Q: Which surface of the target does this nanobody cover? The target is an OmpR/PhoB-type domain-containing protein from Bacillales.

Target sequence: MYLDKDCYLDVSQEVLVKRGLRIHFSRIQFRILERLAQDICRPVSSEEIIAYAWGPHSLVSKDELYVYINRIRNRLEDNPKKPKYLLSVRGYGYILFQRVKDTDLLKKH

Starting nanobody: EVQLLESGGGEVQPGGSLRLSCAASGFTVRNNYMSWYRQAPGKQREWVSTISPSGGIQYAESVKGRFTISRDNAKNTLYLQMSSLRAEDTAVYYCANLNLEIDPELDMIPAVLYWGQGTLVTVKP

A: It covers the target's strands around V89 and Y92 and nearby loops bearing R42, P43, K81, R90 and F97. CDR3 supplies most of the contact, through hydrophobic side chains and backbone hydrogen bonds. Numbering is sequential along each chain, with no antibody scheme. All structures and outcomes here are computed, so experiments might show something different.

Q: What do N99→S and P110→I do together in CDR3?

A: Binder N99 has no stable contact, and P110 only grazes target S88 and R90. The mutant ranks far better than the start and becomes the reference, the design that further changes build on. The pose shifts: I110 rests against target R90, and binder L98 trades target V89 for F97. Isoleucine may suit the aliphatic stem of the arginine, though either change could be responsible.

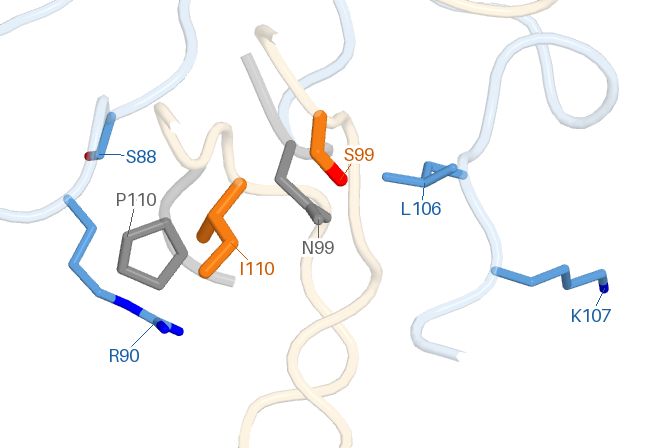
P110→I and N99→S near target S88, R90 and L106, with old side chains gray, new ones orange and target residues blue. Each close-up shows one of several predicted models, with close polar atoms joined by dashes; the description keeps to bonds found in a majority of the models.

Q: What about N97→I with L98→K?

A: In CDR3, N97 makes no lasting contact, while L98 lies against target F97. This pair ranks far worse, and no reliable pose emerges. Placing a charge on a hydrophobic patch is a plausible cost, but N97→I may also contribute.

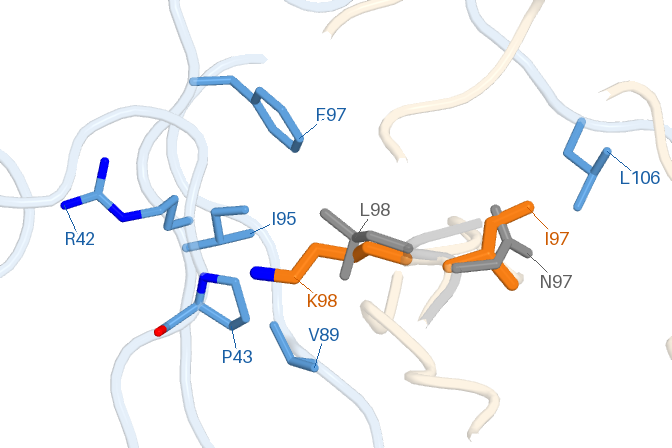
L98→K and N97→I overlaid on the reference pose, near target P43, I95 and F97.

Q: And L98→F alone?

A: An aromatic ring replaces the leucine beside target F97, and the mutant ranks worse. F98 reaches target P43 and I95 as well as F97, and binder W115 meets target Y92. These added contacts do not explain the drop.

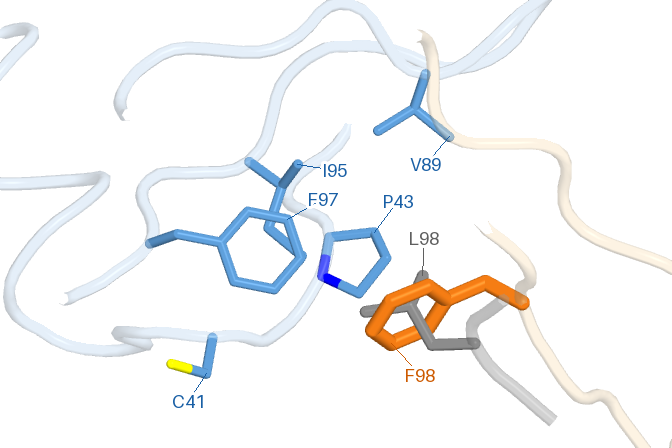
L98→F among target P43, I95 and F97.

Q: How does I110→D fare?

A: Binder I110 leans on target R90, and with aspartate there the design ranks worse. D110 forms a salt bridge with R90 and touches target S88, while binder Q58 loses its hydrogen bond to target R42. The charge pair may not repay the cost of shedding water and giving up nonpolar packing.

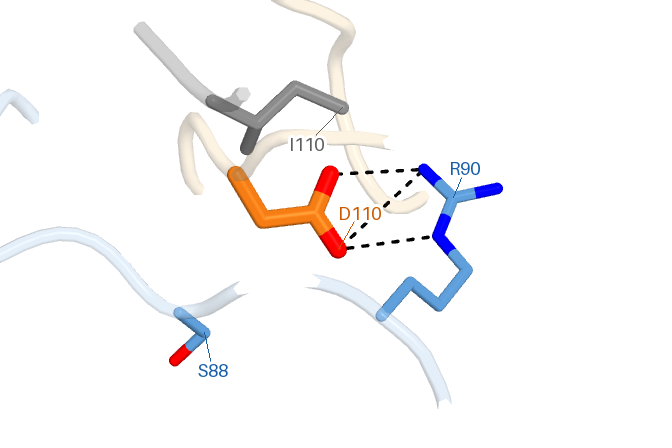
I110→D beside target S88 and R90.

Q: What if S99→V accompanies I110→F?

A: Of these binder residues, only I110 has a steady partner, target R90. The result ranks worse. F110 still meets R90, but the pose moves, separating binder Y33 from target F97 and binder M108 from target P83. Contacts gained at target P43 and Y92 apparently do not compensate, and neither change can be singled out.

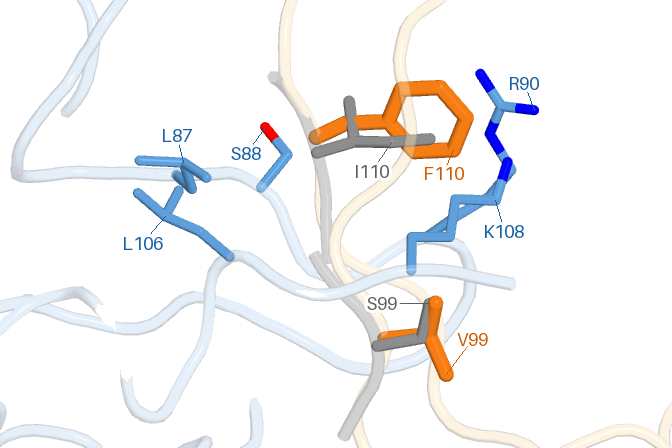
I110→F and S99→V near target S88, R90 and L106.

Q: What happens with A111→R?

A: A111 in CDR3 sits against target V89, and its backbone hydrogen-bonds to the backbone of target S88 and R90. The mutant ranks far worse and cannot be placed with confidence. Such closely paired backbones probably leave too little room for arginine.

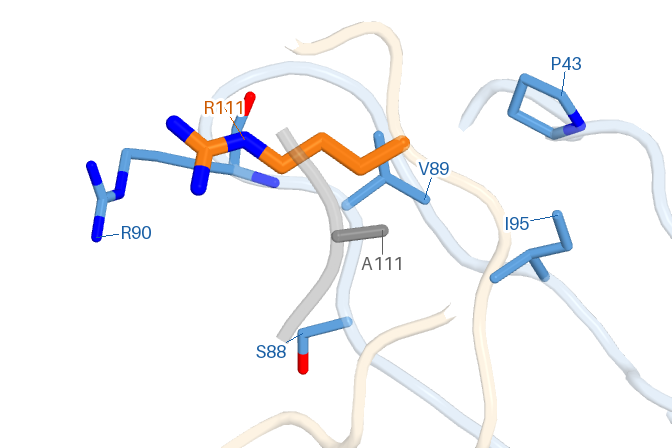
A111→R superimposed on the reference pose, by target S88, V89 and R90.

Q: And L98→H with L113→K?

A: Binder L98 touches target F97, and L113, also in CDR3, nestles among target P43, V89 and Y92. Together the changes rank far worse, leaving the pose uncertain. Both put polar groups on a largely nonpolar surface, which likely hurts, though their shares are unknown.

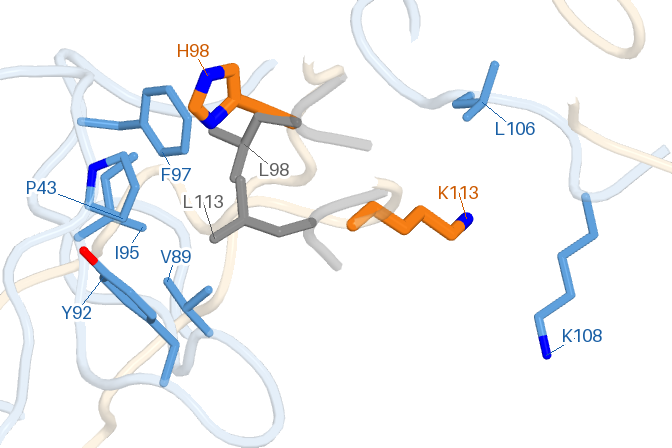
L113→K and L98→H overlaid on the reference pose, near target P43, V89, Y92 and F97.

Q: How about Y33→W with I110→S?

A: Y33 in CDR1 covers target C41 and F97, and binder I110 meets target R90. This mutant ranks worse. W33 keeps F97 but exchanges C41 for target D102, S110 stays on R90, and binder L98 loses F97. The larger ring may crowd that patch, or serine may offer R90 too little surface.

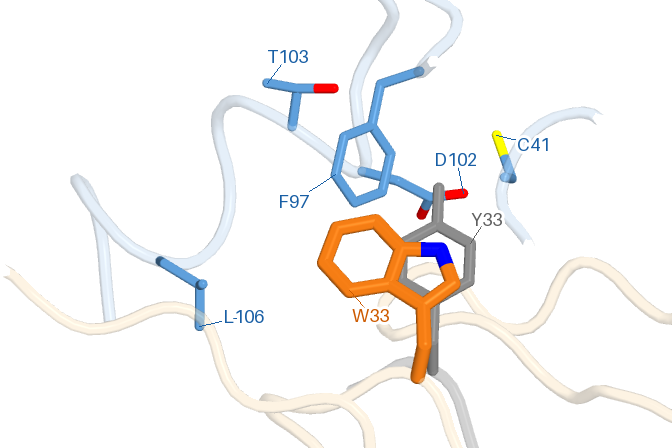
Y33→W beside target C41, F97 and D102.

Q: What comes of Y33→M with L113→Y?

A: Binder Y33 lies on target C41 and F97, and binder L113 on target P43, V89 and Y92. The combination ranks worse. M33 retains only C41, Y113 loses Y92, and binder L98 moves from F97 to P43. Uncovering those target aromatics may outweigh the gains, which include a salt bridge from binder D103 to target R90.

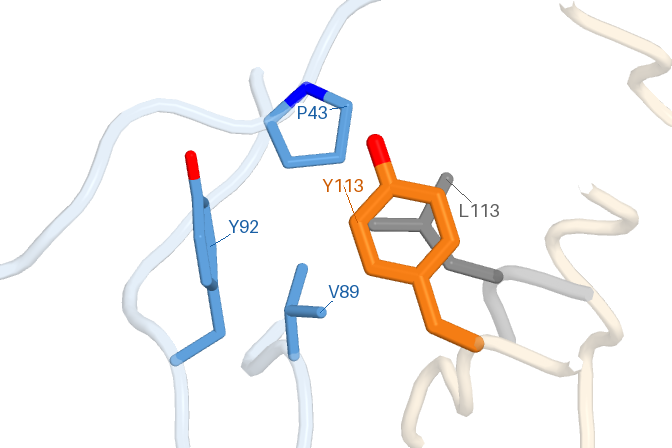
L113→Y with target P43, V89 and Y92.

Q: What does N32→Y do?

A: N32 in CDR1 has no persistent contact with the target. Tyrosine there ranks far worse and yields no trustworthy pose. Contacts do not account for this; perhaps the asparagine supports the binder's own loop shape.

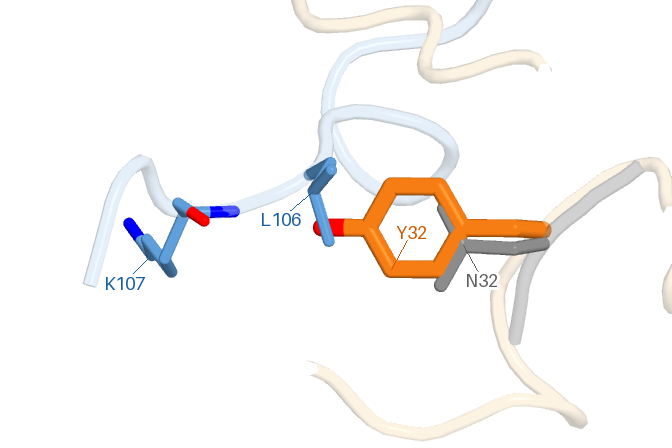
N32→Y placed on the reference pose, near target L106 and K107.

Q: And I109→Y?

A: I109 in CDR3 just brushes target P83 and L87. The mutant ranks about level, so the reference keeps isoleucine. Y109 lies against target K82, P83 and L106 and makes a backbone hydrogen bond with target K81. There seems to be room for a ring, but no clear benefit.

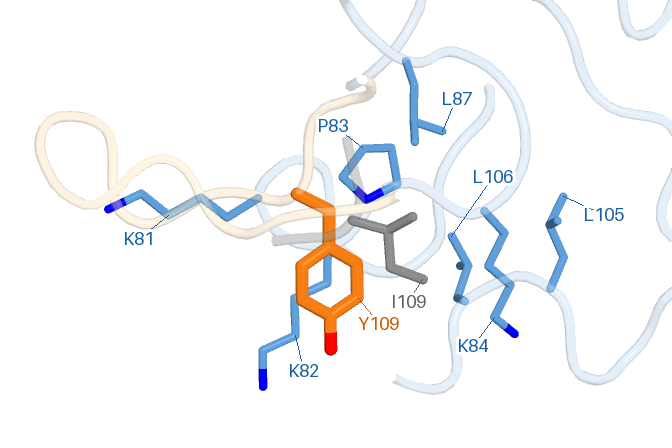
I109→Y among target K81, K82, P83 and L106.

Q: How does A111→N fare?

A: Binder A111 pairs its backbone with target S88 and R90 and touches target V89. Asparagine ranks far worse, with no dependable pose. Even this modest polar side chain seems too much for the space.

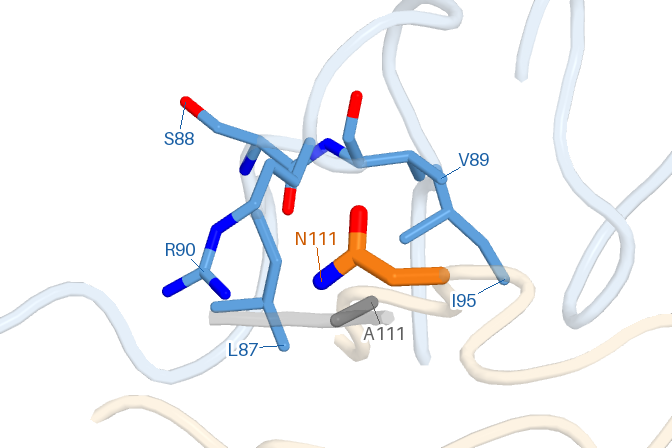
A111→N overlaid on the reference pose, by target S88, V89 and R90.

Q: Where does I102→Q with I110→K land?

A: In CDR3, I102 has no regular partner, while I110 rests on target R90. The pair ranks worse. Q102 also finds no partner, and K110 touches target S88 instead of R90. Repulsion between lysine and arginine is a reasonable guess, although an effect of Q102 cannot be excluded.

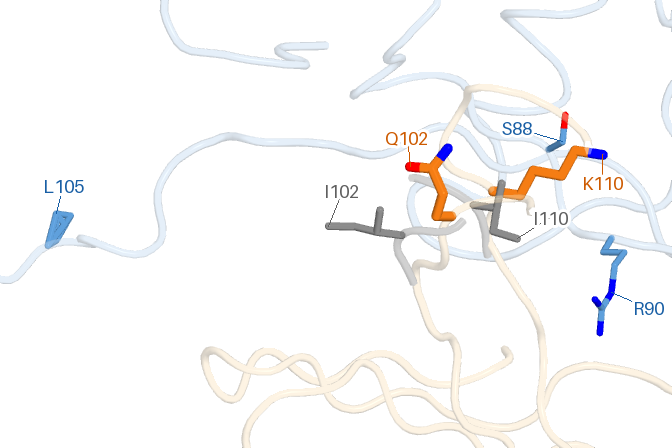
I110→K and I102→Q near target S88, R90 and L105.

Q: What about Q58→W with S99→W?

A: Q58 in CDR2 hydrogen-bonds to target R42, and binder S99 has no stable contact. With both tryptophans, the design ranks worse. W58 touches target C41 without the R42 bond, while W99 contacts and hydrogen-bonds to target H109. The lost polar bond or the added bulk could be the cost.

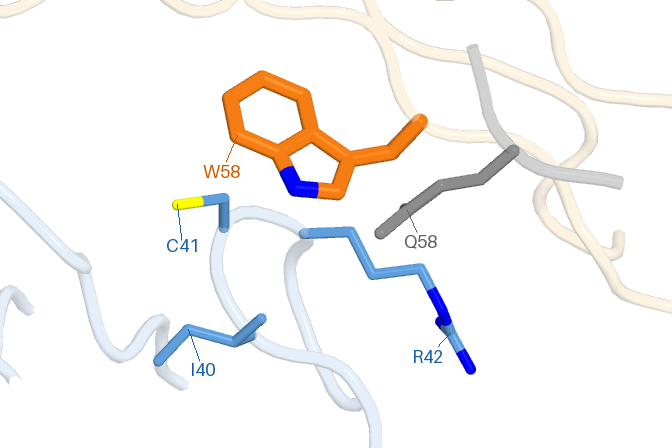
Q58→W near target I40, C41 and R42.

Q: What do G26→Y and L100→I do?

A: G26 in CDR1 has no steady contact, and L100 in CDR3 sits against target F97 and L105. This mutant ranks better and becomes the reference. I100 additionally reaches target L87 and L106, Y26 skims target H109, and binder M108 leaves target P83. A beta-branched side chain may fit this hydrophobic cluster well, though Y26 could share the credit.

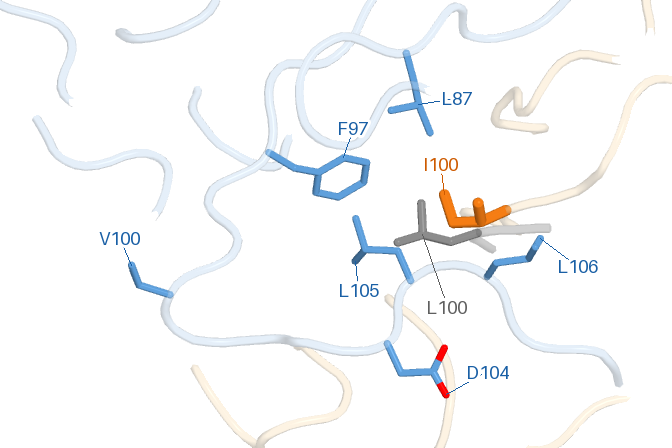
L100→I among target L87, F97, L105 and L106.

Q: And Q58→D?

A: Binder Q58 hydrogen-bonds to target R42. Aspartate ranks about the same and is not kept. It forms a salt bridge with R42, which suggests that either polar partner serves.

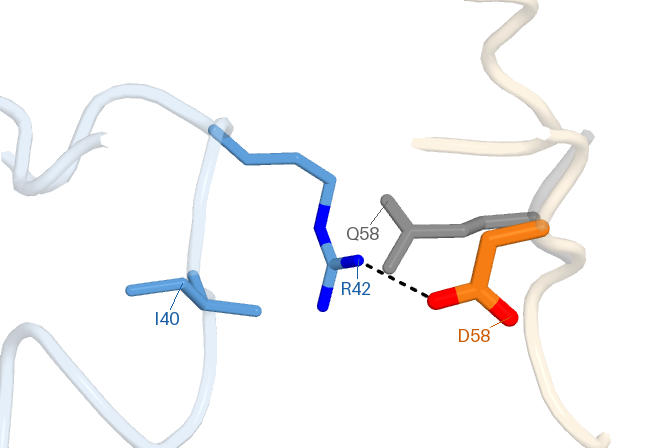
Q58→D beside target I40 and R42.

Q: What is the effect of D107→Y?

A: D107 in CDR3 makes only glancing contact with target K81. The mutant ranks far worse, and its placement is unreliable. So light a contact does not explain that; the aspartate may help shape the loop.

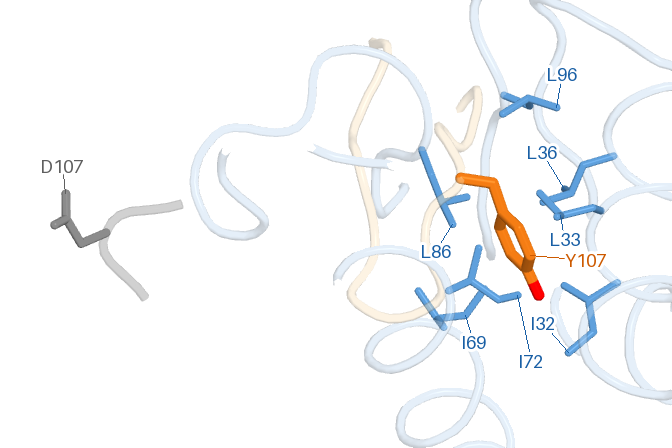
D107→Y superimposed on the reference pose, with target L33, I72 and L86 drawn.

Q: How about D103→Y with A111→H?

A: In CDR3, D103 has no lasting partner, while A111 lies on target V89, backbone-bonded to target S88 and R90. These changes rank far worse and give no convincing pose. Crowding by histidine would agree with the arginine and asparagine results, though D103→Y may add to it.

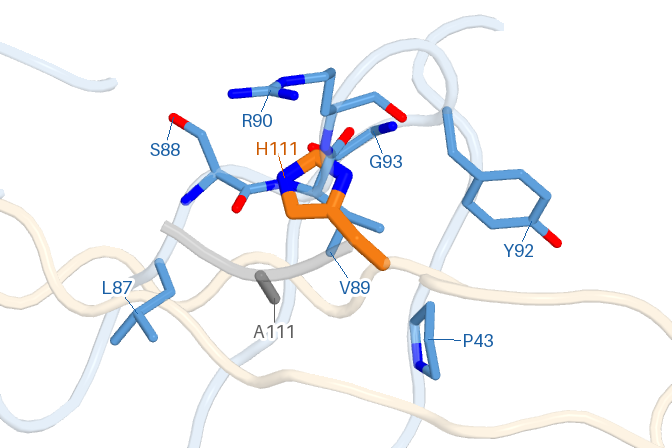
A111→H placed on the reference pose, near target S88, V89 and R90.

Q: What happens with I100→V?

A: Binder I100 is surrounded by target L87, F97, L105 and L106. Valine ranks better and is carried into the reference. It keeps those contacts and adds a backbone hydrogen bond with target K107, while binder S54 meets target K101. The shorter branched side chain probably lets the backbones draw closer.

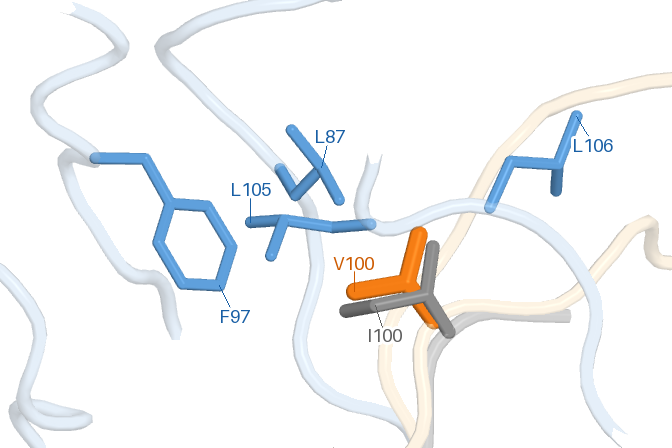
I100→V among target L87, F97, L105 and L106.

Q: Which design is best overall?

A: The one carrying G26→Y, N99→S, L100→V and P110→I. It ranks far better than the start, and its interface is predicted with confidence.

Its sequence: EVQLLESGGGEVQPGGSLRLSCAASYFTVRNNYMSWYRQAPGKQREWVSTISPSGGIQYAESVKGRFTISRDNAKNTLYLQMSSLRAEDTAVYYCANLSVEIDPELDMIIAVLYWGQGTLVTVKP

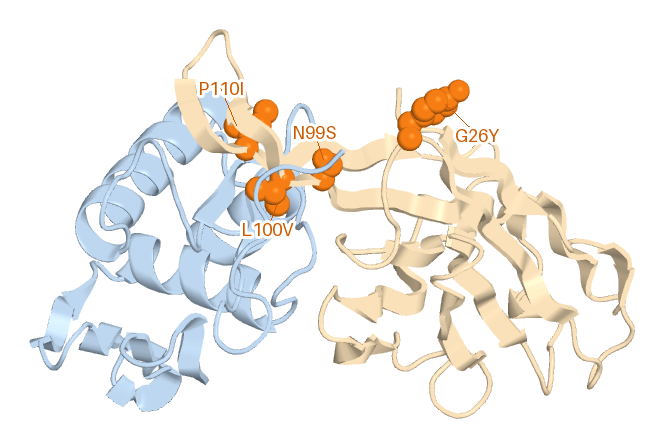
The whole final complex, with the target pale blue, the binder pale orange and side chains that differ from the start as orange spheres.

Q: So what does this target want from a binder?

A: The predictions favor a CDR3 that pairs its backbone with target S88 and R90, with a small alanine at binder position 111. Around it they favor aliphatic side chains: I110 against target R90, L113 among target P43, V89 and Y92, L98 on target F97, and a compact V100 among target L87, F97, L105 and L106. Outside CDR3, binder Y33 covers target C41 and F97, framework W47 lies on target R42, and binder S52 and S54 hydrogen-bond to target D102. Binder position 58 accepts glutamine or aspartate, and 109 isoleucine or tyrosine.

The predictions disfavor larger residues at binder position 111, charges in place of the hydrophobic contacts, phenylalanine at 98, and tyrosine at 32 or 107, even though those last two positions hardly meet the target. Extra contacts or a new salt bridge do not by themselves improve predicted binding.